Designing a minibinder against an EfeO-type cupredoxin-like domain

A phenylalanine sits on a loop at our binding site, offering an aromatic ring on a surface rich in charged side chains. It belongs to an EfeO-type cupredoxin-like domain-containing protein from Alteromonadales.

Here is the target: MSRNRLALALCLACAPAIALETRSIVLKNHLFSPQSIVVPARQKIRLVIENQDPAAEEFDSFDLNREKVLFPGRKSVIYIGPLEPGEYSFFGEFSPNTARGVVIAREELHAP

And here is our starting binder, 73 residues long: QDSEEEIYSRLREKILRRIEEKIRKLANAEELTEEEQEEVEEELEEDIEELPELMPYRAEYMLRRMRRELEQQ

Co-folded model of the target and the binder:
Amino acid sequence: MSRNRLALALCLACAPAIALETRSIVLKNHLFSPQSIVVPARQKIRLVIENQDPAAEEFDSFDLNREKVLFPGRKSVIYIGPLEPGEYSFFGEFSPNTARGVVIAREELHAP
Amino acid sequence: QDSEEEIYSRLREKILRRIEEKIRKLANAEELTEEEQEEVEEELEEDIEELPELMPYRAEYMLRRMRRELEQQ
């Protein structure tokens, strides 16, 4: 069975009617930047994390229940949510005391 | 600071463990909601996509190197 062939059966997919909210994060010198990422609550969010360090790392979060290898020199895509309003910490597996951050999910304010 | 070899070795161990755990969850899919099953399947696919990049092309290189050393007796 060829899973690569199944992946080629991809939707040449109609662009989604609503684009996902996206946030960019950079890992450099064992620090995530920005350390605090505000996202709208109750929506699926696309996180793009670029590892600018020469060593591999891993994005880990117990609060988000997500783990993703961050290969050196590459961008990795992680999907999170929908999140209830709150704070969701994350860290780098190999530099947990310095590579830390938080996703803050907030309700959007709507003009009446 | 961990060496590059230690980092990749640890990442390989972690991802294989995650893959095994997710396969085990899907084997008991009757205990999962449809949404939970889809989520586990997506996560498993992501883990499987990462595995080849964690496998060392160096293993083939190291095997070739060991063979050359044996031939130089």

Every structure here is computed, and every binding outcome is inferred from those structures, with nothing measured.

That phenylalanine is the target's F71. The binder's helix 2 runs past it and the target's basic R66, K68 and R74. Helix 1 meets the target's acidic E58, E67 and E93, along with its nonpolar A56, V69 and F94. We compare each mutant with the parent, the best design so far.

We begin with R to F at position 58, and predicted binding is improved. Neither side chain holds onto the target from this spot in helix 3. Elsewhere, the binder's K14, I15 and Y57 gain contacts with the target's E67, V69 and F71, respectively, so the benefit may be indirect. This mutant becomes the parent.

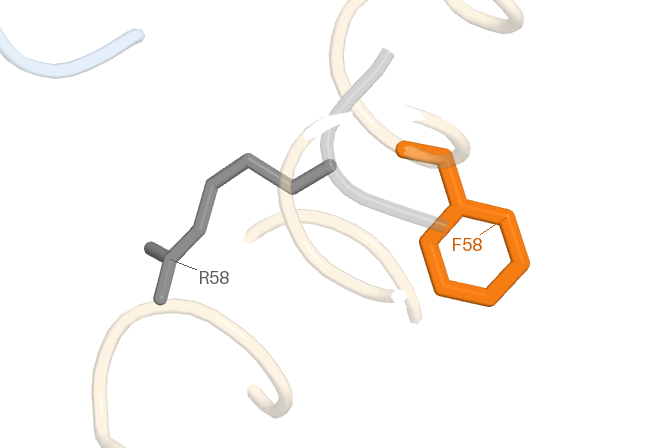
R to F at binder position 58, with the old side chain gray and the new one orange; target residues, blue in these close-ups, are too distant to appear. Each close-up shows one of several predicted models, with close polar atoms joined by dashes; the description keeps to bonds found in a majority of the models.

Now take R to Y at position 10, E to S at 43 and E to Q at 46. This mutant underperforms badly in silico. In helix 1, tyrosine still lies against the target's F94, but the salt bridge to its E93 becomes a hydrogen bond. In helix 2, both replacements lose touch with the target's R66, which E43 only grazed and E46 held by a salt bridge. Lost charge pairing is a plausible cause, though we cannot single out one substitution.

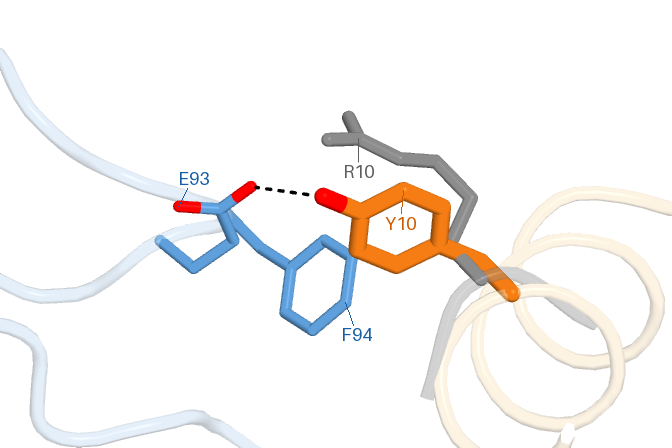
R to Y at binder position 10, with target E93 and F94.

With K to M at position 14, L to Q at 54 and Y to M at 57, predicted binding is sharply reduced, and no reliable complex emerges. In the parent, K14 bridges to the target's E58, D60 and E67, which uncharged methionine cannot do. The binder's L54, in helix 2, and Y57, in helix 3, both rest against the target's F71. Either patch could account for the loss.

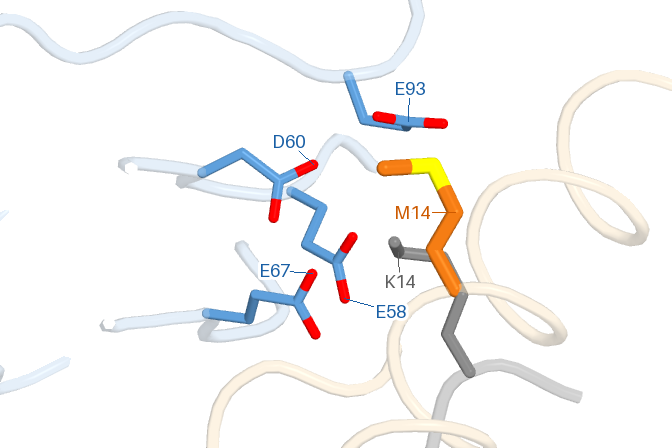
K to M at binder position 14, overlaid on the parent's pose, with target E58, D60, E67 and E93.

E to D at position 50, together with L to N at 54, is expected to hurt greatly. The binder can no longer be placed with confidence. The parent's E50, in helix 2, pairs with the target's K68 and hydrogen-bonds to its V69 backbone. Aspartate keeps that charge with less reach, while asparagine puts a polar amide where leucine covered the target's F71.

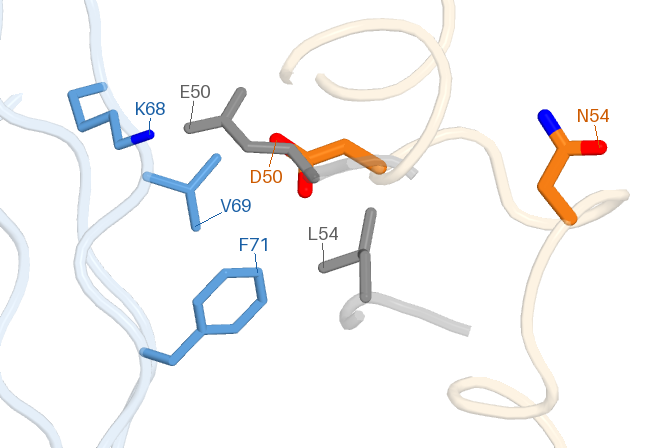
E to D at binder position 50 and L to N at 54, overlaid on the parent's pose, with target K68, V69 and F71.

Pair E to D at position 50 with Y to L at 61, and the mutant outperforms the parent in silico. D50 gives up the backbone hydrogen bond, keeps the salt bridge to the target's K68 and now touches its F71. Position 61, in helix 3, stays off the interface. We cannot divide the credit, but aspartate is evidently tolerated, casting suspicion on the earlier asparagine. Both substitutions carry forward.

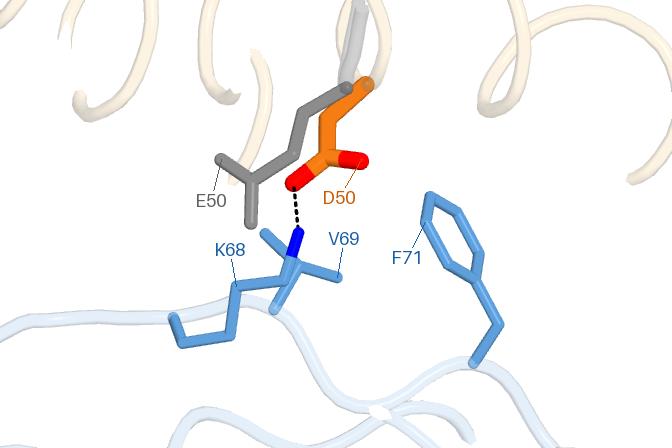
E to D at binder position 50, with target K68, V69 and F71.

Next come R to Y at position 10 and E to N at 39. Predicted binding falls steeply. Tyrosine again trades the salt bridge with the target's E93 for a hydrogen bond. Position 39, in helix 2, has no lasting contact before or after, although the binder's nearby E43 loses its bridge to the target's R66.

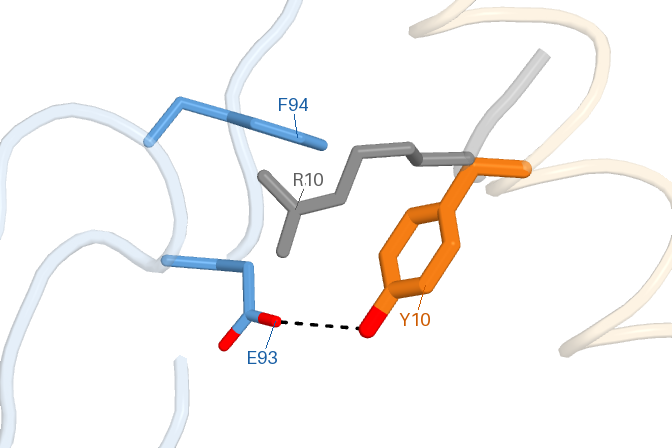
R to Y at binder position 10, beside target E93 and F94.

Combining L to A at position 11, K to E at 14 and Y to L at 57 greatly reduces predicted binding, leaving no dependable pose. The parent's L11, in helix 1, nestles among the target's E58, V69 and F94, a space alanine would underfill. Glutamate at 14 would face like charges, and leucine at 57 removes a ring lying against the target's F71 and P72.

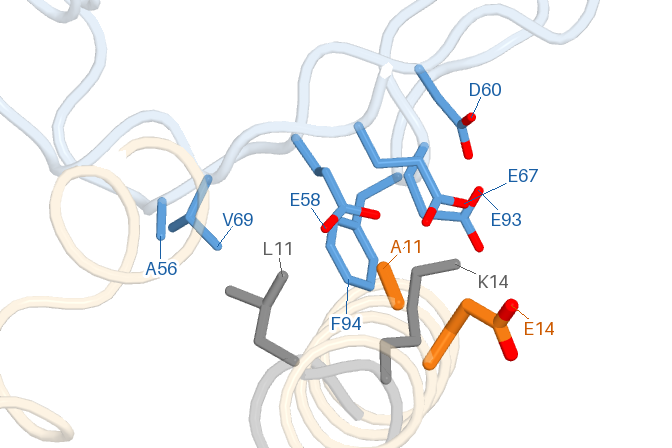
L to A at binder position 11 and K to E at 14, overlaid on the parent's pose, with target residues including E58, D60, E67, V69 and F94.

What about R to K at position 10, R to V at 18 and Y to G at 57? They are expected to hurt severely, and the modelled placement becomes uncertain. Lysine keeps the charge that pairs with the target's E93, but valine cannot replace the salt bridges from R18, in helix 1, to the target's E58 and E67. Glycine removes the side chain at 57 and may also loosen helix 3.

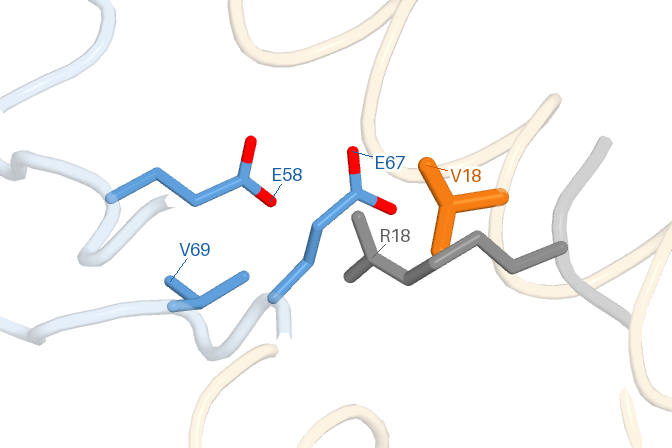
R to V at binder position 18, overlaid on the parent's pose, with target E58, E67 and V69.

R to Y at position 10 with T to S at 33 underperforms by a wide margin in silico. Position 33 lies in a loop, clear of the target, while tyrosine makes the same exchange at the target's E93. All the mutants with Y10 fare badly, which suggests that this position needs its positive charge, though the substitution is never tested alone.

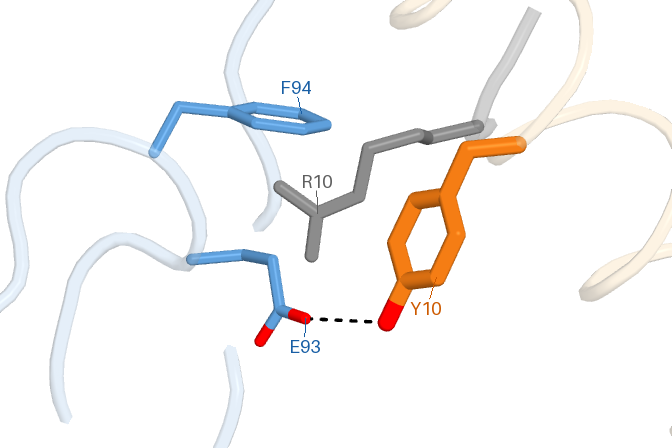
R to Y at binder position 10, next to target E93 and F94.

With E to L at position 31, E to S at 43 and Y to E at 57, predicted binding is improved. Position 31 is in a loop and makes no contact either way. S43 still touches the target's R66 without the salt bridge, while the binder's E39 and E42 now pair with that arginine. Position 57 lets go of the target's F71 and P72, and the binder's Y8 now meets F71. Neighbours seem to compensate, so losing Y57 may not explain the earlier setbacks. The parent takes all three substitutions.

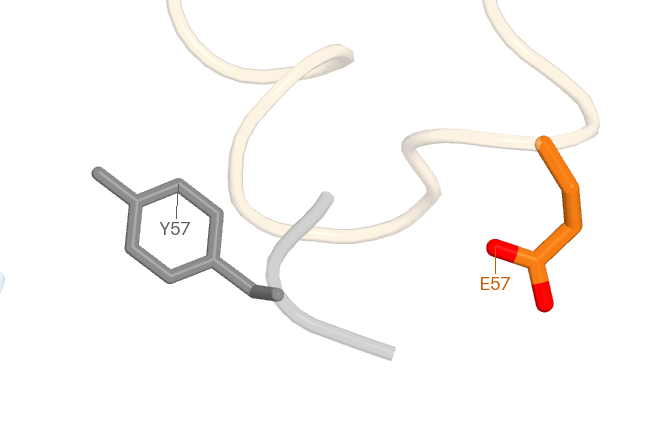
Y to E at binder position 57, with the old binder laid onto the new pose and no target residue near enough to draw.

Consider E to N at position 39, L to N at 54 and R to E at 68. Predicted binding is heavily reduced, with no trustworthy complex. The substitutions remove a partner for the target's R66, place an amide beside its F71, and reverse a helix 3 charge away from the interface.

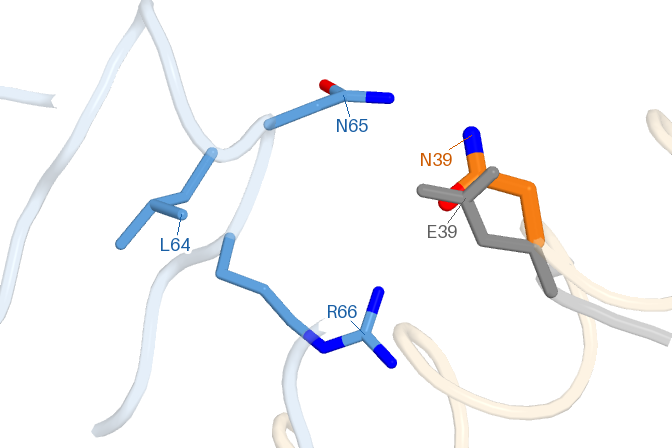
E to N at binder position 39, overlaid on the parent's pose, with target L64, N65 and R66.

L to N at position 54, on its own, is expected to hurt greatly, and again the pose cannot be trusted. Here the substitution is isolated. Leucine probably shields the target's F71 ring from water in a way a polar amide cannot, which also fits the earlier mutants with asparagine or glutamine here.

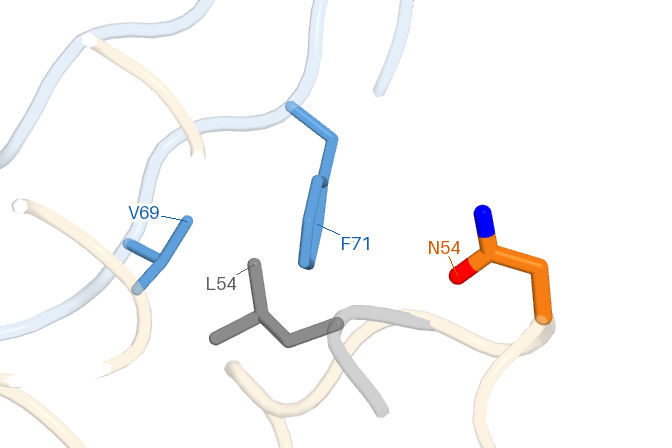
L to N at binder position 54, overlaid on the parent's pose, with target V69 and F71.

E to Q at position 46 underperforms the parent in silico. Glutamine keeps a backbone hydrogen bond with the target's K68, but loses the salt bridge to its R66, the contact with I78 and the hydrogen bond to the Y79 backbone. The two side chains are nearly the same size, so charge is the likely difference.

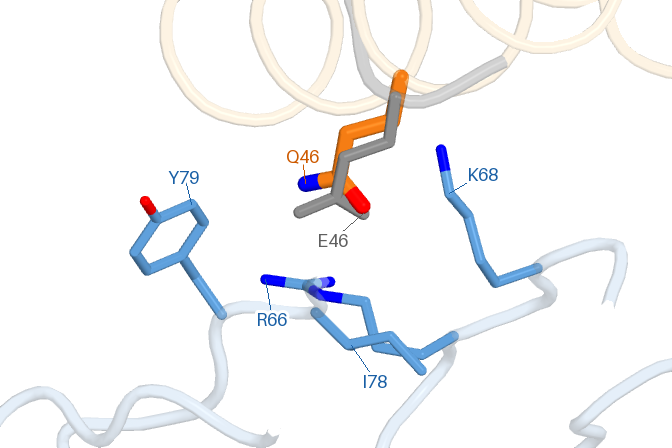
E to Q at binder position 46, with target R66, K68, I78 and Y79.

For E to N at position 39 and E to A at 71, predicted binding is essentially unchanged, and we keep the parent. N39 only brushes the target's R66 and G81, while binder position 71, in helix 3, stays out of contact. The lost salt bridge seems dispensable, perhaps because the binder's E42 and E46 also engage that arginine.

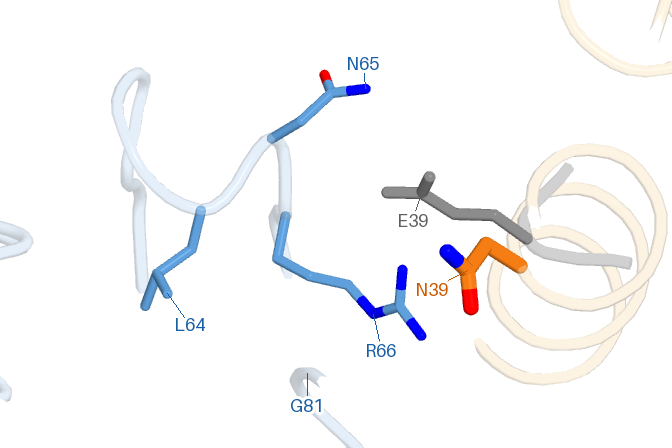
E to N at binder position 39, with target L64, N65, R66 and G81.

K to R at position 22 reduces predicted binding. Neither side chain engages the target from this part of helix 1, yet the binder's Y8 leaves the target's F71, and its E39 and E42 lose their bridges to R66. The local contacts do not explain why.

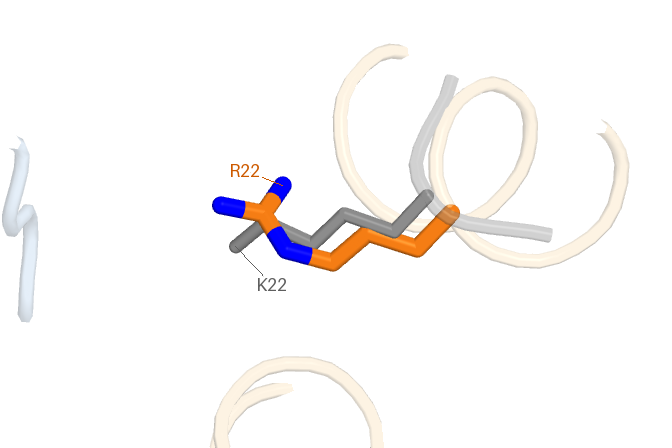
K to R at binder position 22, with no target residue near enough to draw.

I to V at position 7, L to A at 11 and R to E at 18 together underperform drastically in silico, giving no credible pose. In helix 1, I7 and L11 flank the target's F94, with I7 also touching its A56, and both shrink. Position 18 turns negative opposite the target's E58 and E67. Poorer packing and repulsion may both contribute.

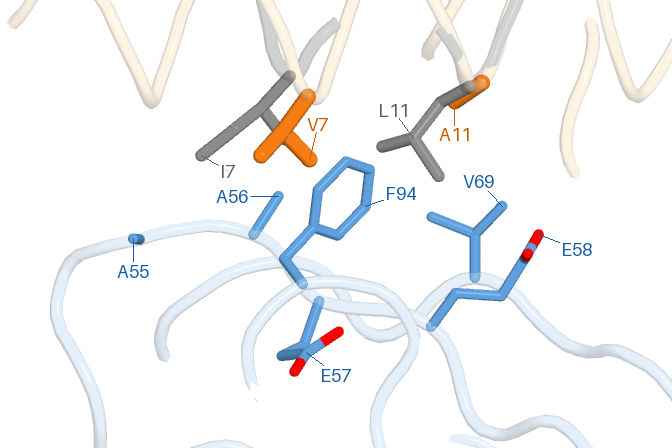
I to V at binder position 7 and L to A at 11, overlaid on the parent's pose, with target residues including A56, E58, V69 and F94.

Our best design therefore carries L31, S43, D50, E57, F58 and L61. It far outperforms the start in silico, with a confidently predicted interface.

Its sequence is: QDSEEEIYSRLREKILRRIEEKIRKLANAELLTEEEQEEVEESLEEDIEDLPELMPEFAELMLRRMRRELEQQ

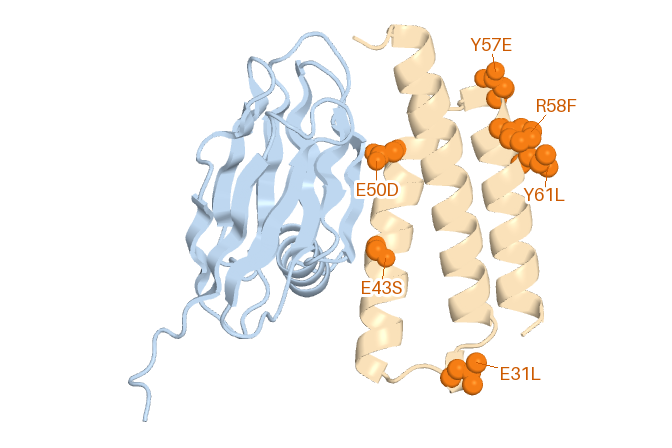
The final complex, with the target pale blue, the binder pale orange and side chains that differ from the start as orange spheres.

So what does this target want? On helix 2, the predictions favor leucine at binder position 54 against the target's F71, and glutamate at 46 beside its R66 and Y79, both supported by single substitutions. Acidic residues at 42, 49, 50 and 53 complement the target's basic K44, R66, K68 and R74, while 39 and 43 appear more forgiving.

On helix 1, where the evidence comes from combined substitutions, they favor positive charges at 10, 14 and 18 facing the target's E58, D60, E67 and E93, and full-sized hydrophobic side chains at 7 and 11 against its A56, V69 and F94. They argue against polar amides at 54, neutralizing 46, tyrosine at 10, acids at 14 or 18, and shrinking that hydrophobic pair. Even a conservative change away from the interface, such as arginine at 22, can lower predicted binding.